The target is a SnoaL-like domain-containing protein.

Target sequence: MTVSPPQAPYVCAELYAQIQQFYSRQMNLLDGSAADPVAWSQTFTEDAVLGSNFQETPDTGRAAILKSMRDALAHISAQGTGDFRHWLAMIDVQPQPDGTLRTRYYGLAMATPEGGSLKIRGHVLCRDELVRRAGRWLVRRRHLEADGVPA

Starting binder sequence: SLKKFMRKIYKKIKRFAYRAFKKGKVVTEEEIENFLEELRKEIKEYNKSSKEPISEEELKEYMKEFRELIFLLLDLLYFFNR

All structures and binding outcomes here are computed predictions, not measurements.

The first variant swaps the binder's K to E at position 14, R to Y at 19, L to K at 76 and R to Q at 82. On the target, K14 touches V149 and P150, R19 pairs with E56, L76 covers F54 and A146, and R82 reaches L30, W40, M69 and H86. The predicted effect is strongly negative, so the start remains the reference. No reliable placement emerges. Putting a charge against nonpolar F54 is one plausible cause.

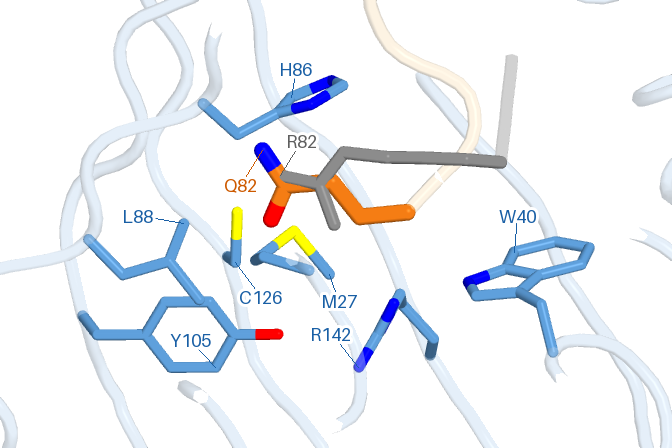
R to Q at position 82 near target M27, W40 and H86, with the old side chain gray, the new one orange and target residues blue. Each close-up shows one of several predicted models, with close polar atoms joined by dashes; the discussion ignores those that don't recur across predictions.

Next come Y to L at position 18, R to K at 19, K to E at 22 and L to V at 69. Y18 hydrogen-bonds to target T57, R19 and K22 form salt bridges with target E56 and D59, and L69 touches target P150. This variant is predicted to bind worse. V69 keeps its contact, but those polar links vanish, suggesting that the target's acidic loop is less well matched.

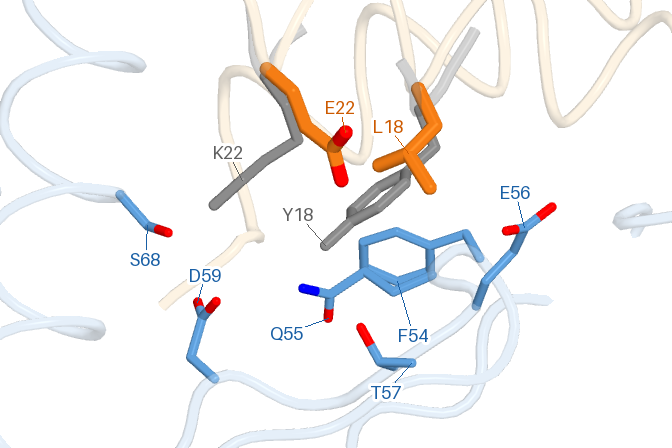
Y to L at 18 and K to E at 22, with target E56, T57 and D59.

Another variant combines R to I at position 19, L to K at 77, F to Y at 79 and N to S at 81. The old residues meet, respectively, target E56, F54, a patch around I76 and F84, and the S68 area (faintly). Predicted binding is reduced. Y79 sits much like phenylalanine and S81 touches target S68, but I19 loses the salt bridge and K77 brings charge beside target F54. Either could hurt.

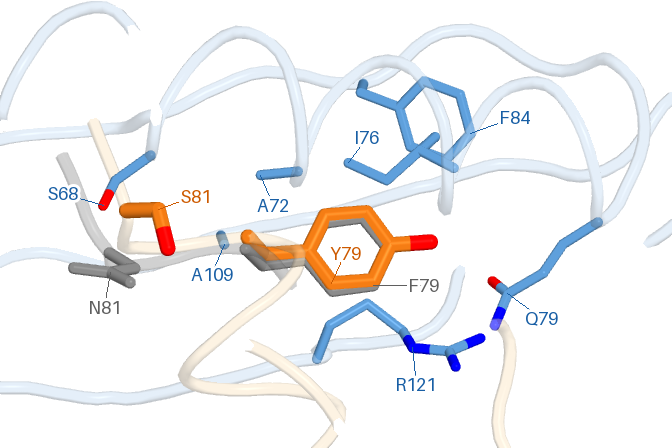
F to Y at 79 and N to S at 81, with target S68, I76 and F84.

A single swap, R to V at position 82, replaces the binder's last residue, which lies against target L30, W40, M69 and H86. The result is a better predicted binder and becomes the reference. V82 contacts target M27, L30 and H86, and its backbone hydrogen-bonds to target R142. This largely nonpolar recess probably suits a small hydrophobe better than a long, charged side chain.

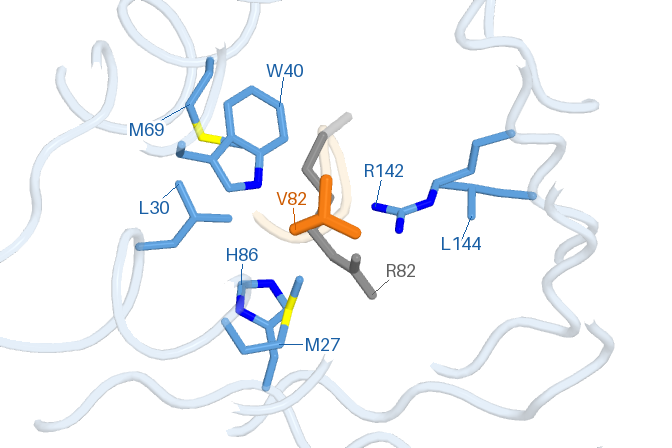
R to V at 82, with target M27, L30, H86 and R142.

Then come R to K at position 19, S to K at 49, F to Y at 79 and V to R at 82. R19 pairs with target E56, S49 is off the interface, F79 touches target I76, F84 and R121, and V82 occupies the recess. The predicted effect is negative. Y79 adds a hydrogen bond to target T81, but neither lysine holds a contact. Arginine's return beside target L30 and W40 likely undoes the earlier gain.

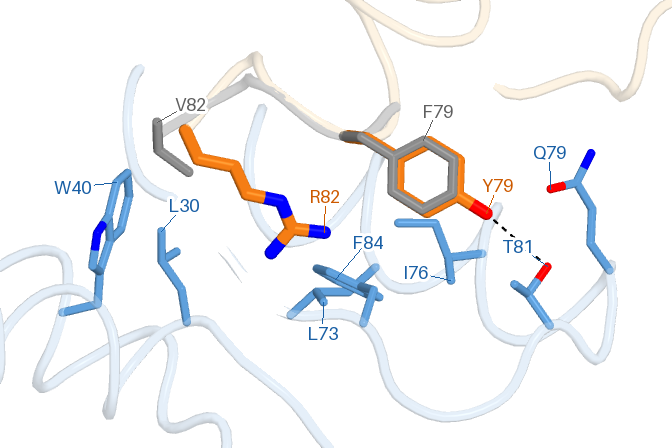
V to R at 82 and F to Y at 79, with target L30, W40, T81 and F84.

The next swaps are Y to R at position 10, K to H at 22 and F to A at 79. Y10 rests on target P150, K22 bonds to target S68 but sits near positive K67, and F79 lies against target I76, F84 and R121. Predicted binding is improved, and all three enter the reference. R10 adds a hydrogen bond to the target's A151 backbone, H22 bonds to target S68 and D71, and A79 keeps the backbone bond to target H86. Less charge repulsion or less crowding could contribute, but the swaps cannot be separated.

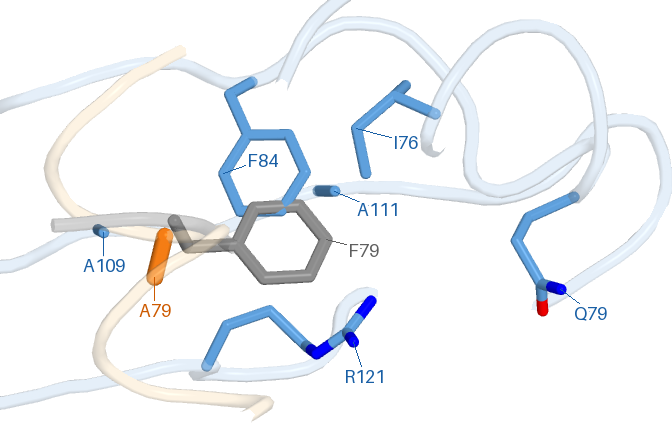
F to A at 79, with target I76, F84 and R121.

Now try K to Q at position 14, K to S at 25 and L to V at 73. On the target, K14 bonds to the N53 backbone and touches Q55 and E56, K25 grazes H75, and L73 spans F54 and V149. Predicted binding is essentially unchanged, and the reference stays. Q14 keeps the backbone bond and V73 still reaches target F54, which may be enough.

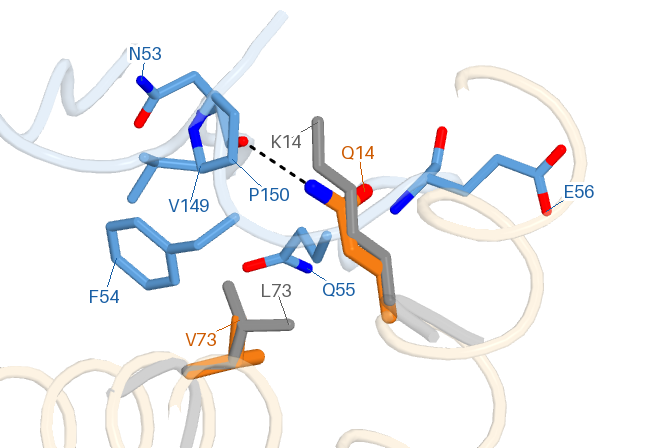
K to Q at 14 and L to V at 73, with target N53, F54 and V149.

The following variant has F to W at position 21, L to S at 72, L to I at 73 and A to P at 79. F21 touches target S68 and A72, the leucines cover target V149 and F54, and A79 sits by target F84. It is a much poorer predicted binder. W21 gains contacts, but S72 lets go and I73 only brushes target F54. Lost hydrophobic cover is a likely cause, and P79 may strain the binder's last helix.

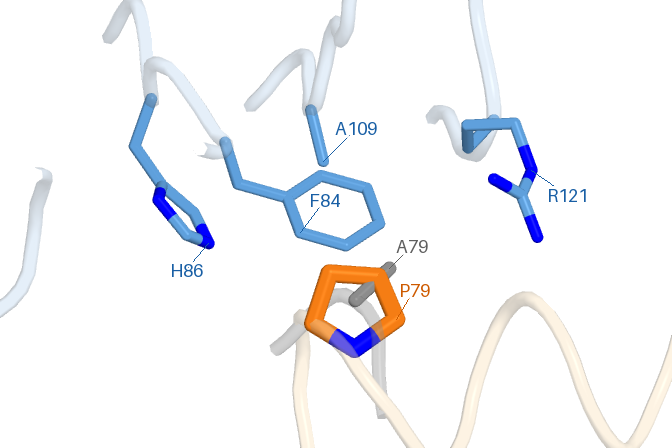
A to P at 79, with target F84, H86 and A109.

Y to F at position 78 removes the hydroxyl from a ring that lies on target A72 and H75 and hydrogen-bonds to the latter. The predicted effect is neutral, so the swap is not kept. F78 also reaches target I76 and F84, suggesting that nonpolar contact can stand in for the bond.

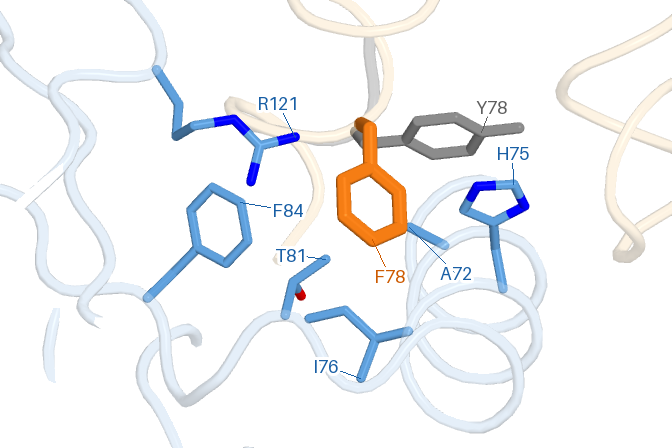
Y to F at 78, with target A72, H75, I76 and F84.

Next are K to N at position 14, V to T at 26 and F to E at 80. K14 bonds to the target's N53 backbone, V26 touches target H75 and Q79, and F80 nestles among target H86, A109, G122, V124 and L144. This design is predicted to bind worse. N14 and T26 both find hydrogen bonds, but E80 sits among target F54, V124 and L144. Burying a carboxylate there is probably costly.

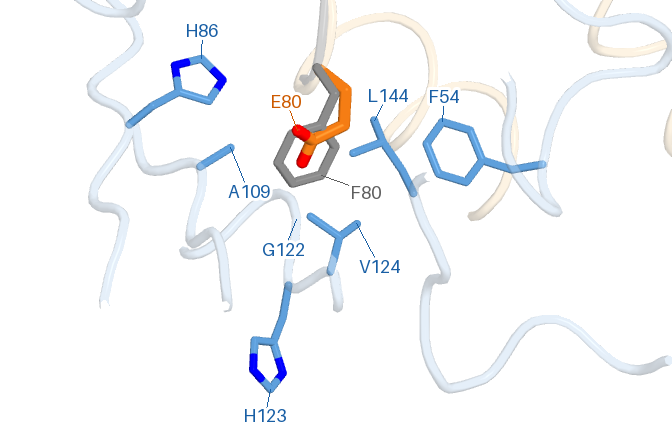
F to E at 80, with target F54, V124 and L144.

Another set is F to S at position 21, H to N at 22 and V to N at 26. The old residues line the target helix running through S68, D71, A72 and H75. Predicted binding is sharply reduced. N26 bonds to target H75, but S21 and N22 scarcely reach the helix. Losing both rings together may leave too little contact.

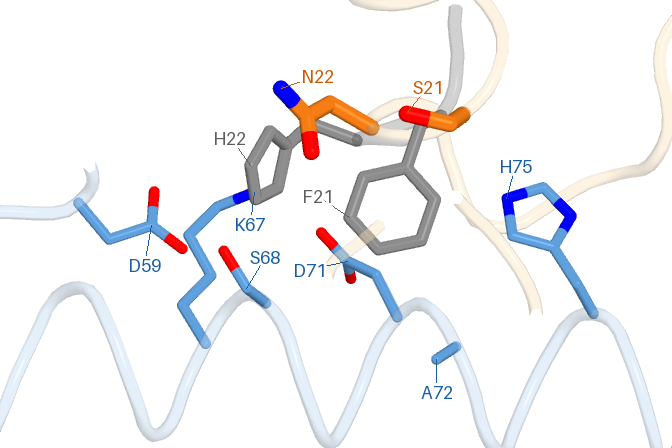
H to N at 22 and F to S at 21, with target S68, D71 and A72.

Then come Y to K at position 18, L to I at 76 and L to P at 77. Y18 touches target Q55 and bonds to target D59, while both leucines lean on target F54. The predicted effect is strongly negative. The complex has no dependable pose, so contacts offer no explanation. Proline may distort the helix that presents these leucines.

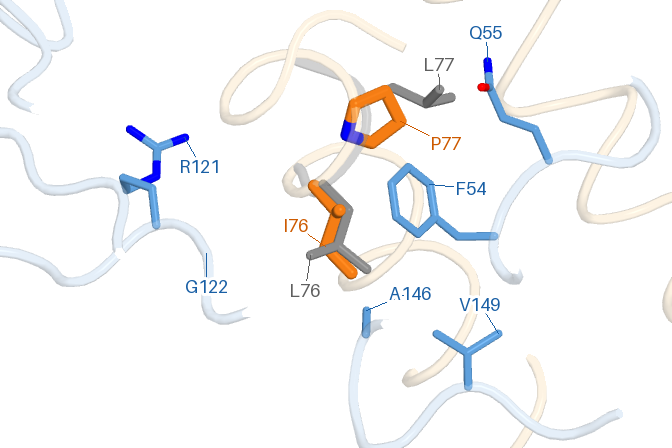
L to I at 76 and L to P at 77, with target F54, Q55 and A146.

F to M at position 80 changes only the residue in the pocket by target A109, G122 and V124. Predicted binding is about the same, and phenylalanine stays. M80 keeps those contacts and reaches target G107 and L108, so the pocket seems to need hydrophobic bulk more than a ring.

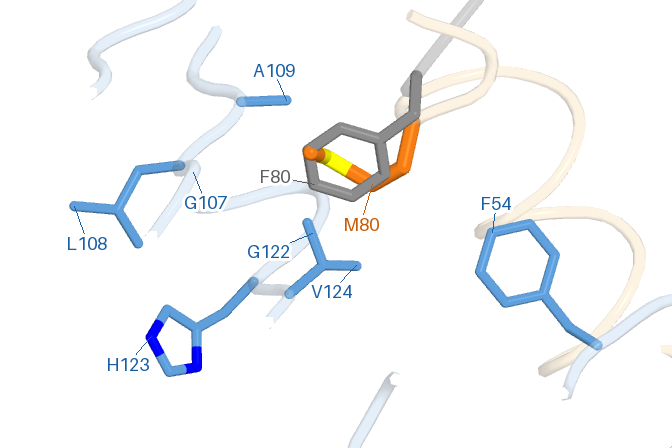
F to M at 80, with target G107, A109 and V124.

Y to P at position 78, also made alone, replaces the ring beside target A72 and H75. This gives a poorer predicted binder. P78 touches both, plus target I76, but the hydrogen bond to H75 goes, as does binder H22's bond to target S68. Since phenylalanine is tolerated, the missing hydroxyl is an unlikely explanation by itself.

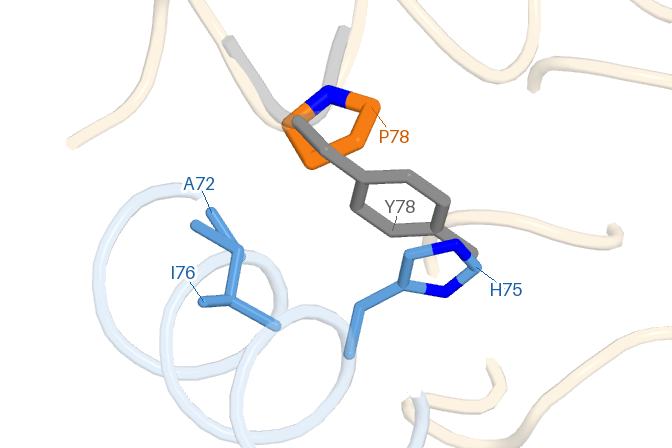
Y to P at 78, with target A72, H75 and I76.

The next variant carries R to I at position 15, L to T at 77 and A to L at 79. R15 pairs with target E56, L77 touches target F54 and Q55, and A79 meets target F84 and R121. It is predicted to bind far worse. L79 adds target A109, but I15 cannot form the salt bridge and T77 almost leaves target F54. Those losses probably dominate.

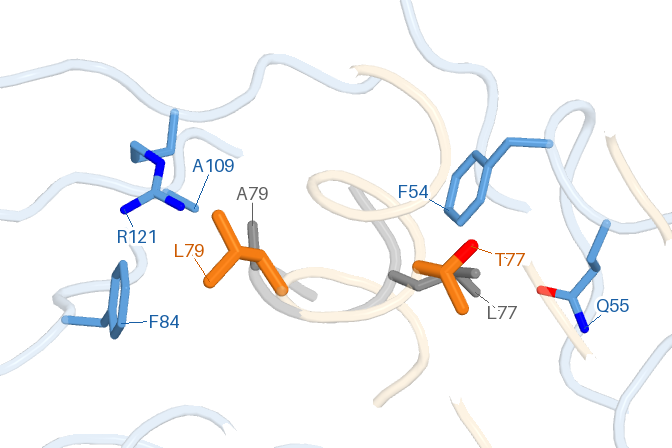
A to L at 79 and L to T at 77, with target F54, F84 and A109.

Now take L to T at position 69, N to G at 81 and V to Q at 82. L69 touches target P150, N81 touches target S68, and V82, in this reference, lies by target A72, L73, I76 and F84. Predicted binding is reduced. T69 keeps its contact, G81 makes only faint ones, and Q82 shifts toward target L50 and F54, bonding to G51 and Q55. Those bonds may not repay burying a polar group.

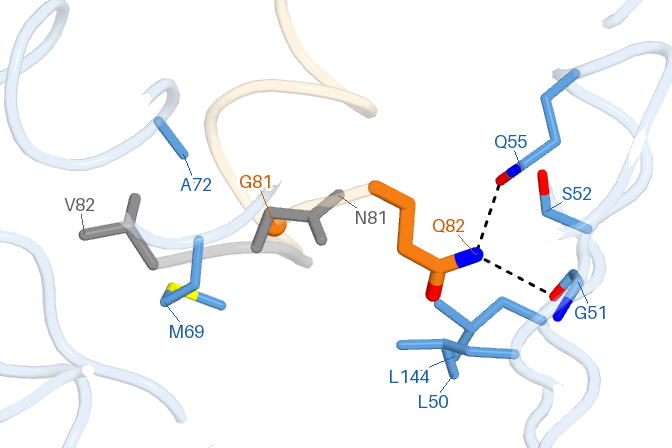
V to Q at 82 and N to G at 81, with the old binder laid onto the new pose near target L50, G51 and Q55.

Another variant joins F to T at position 21, L to T at 69, Y to P at 78 and N to G at 81. F21 and Y78 lie on the target helix around A72, L69 on target P150 and N81 on target S68. The predicted effect is positive, making this the reference. T21 touches target H75, T69 stays on P150, and P78 meets target A72, H75 and I76. Binder E65 now reaches target P150 too. Proline alone is unfavorable, so its effect evidently depends on context. Flexible G81 might accommodate it, though the contacts do not settle this.

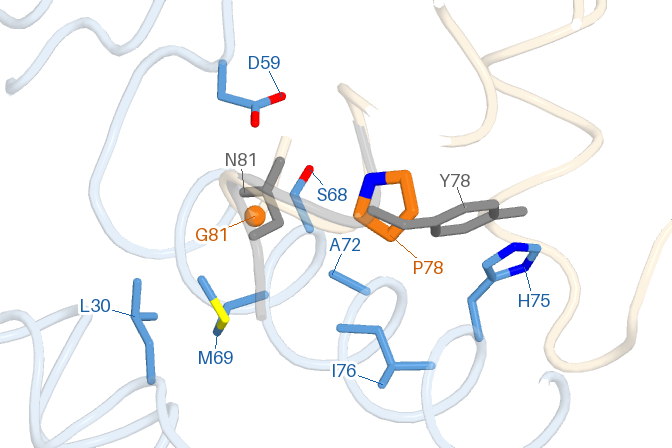
Y to P at 78 and N to G at 81, with target S68, A72, H75 and I76.

Then come R to W at position 10, K to D at 11 and L to W at 77. R10 rests on target P150, K11 skims target E56, and L77 touches target F54. Predicted binding is greatly reduced. Both tryptophans keep those contacts, with W77 adding target Q55, but binder E65 and T69 leave target P150. The bulky rings may disturb the fit, and D11 may be repelled by the acidic loop.

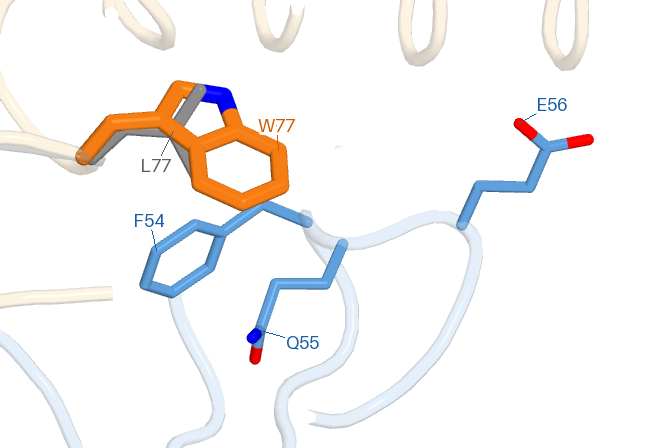
L to W at 77, with target F54, Q55 and E56.

L to E at position 59 alters a residue in the binder's last helix that has no lasting target contact. Predicted binding is effectively unchanged, and the swap is dropped. E59 also stays clear of the target, which probably explains why.

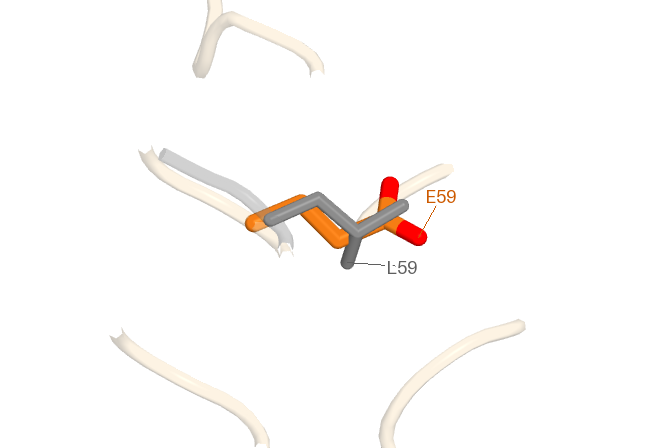
L to E at 59, with no target residue close enough to draw.

The best design overall is predicted to bind far better than the start. It carries R10, T21, H22, T69, P78, A79, G81 and V82.

Final binder sequence: SLKKFMRKIRKKIKRFAYRATHKGKVVTEEEIENFLEELRKEIKEYNKSSKEPISEEELKEYMKEFRETIFLLLDLLPAFGV

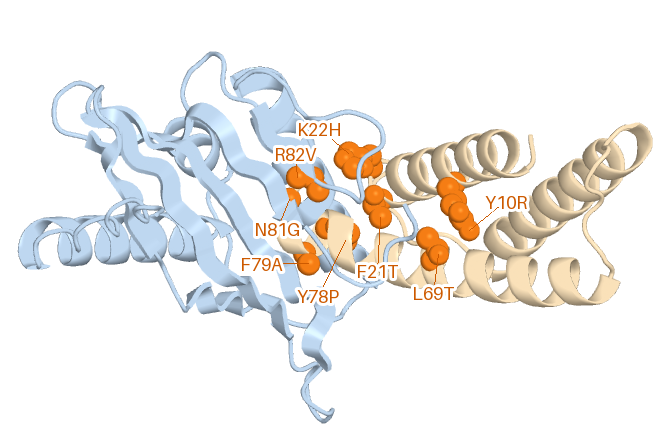
The final complex, with the target pale blue, the binder pale orange and side chains that differ from the start as orange spheres.

The predictions favor a hydrophobic end to the binder's last helix. Binder L72, L73, L76 and L77 cover target F54, A146, G148 and V149. Position 80 suits a large nonpolar residue, phenylalanine or methionine, and position 82 a small one, with valine the only gain shown by a lone swap. Alanine suffices at 79, whose backbone bonds to target H86. Around this core, binder R15 and D75 pair with target E56 and R121, position 14 donates a hydrogen bond to the target's N53 backbone, and H22 and V26 line the target helix from D71 to Q79.

The predictions disfavor charge at binder positions 76, 77, 80 and 82, and replacing L77 or R15, although most of that evidence comes from combined swaps. Proline at 78 is favored only together with T21, T69 and G81.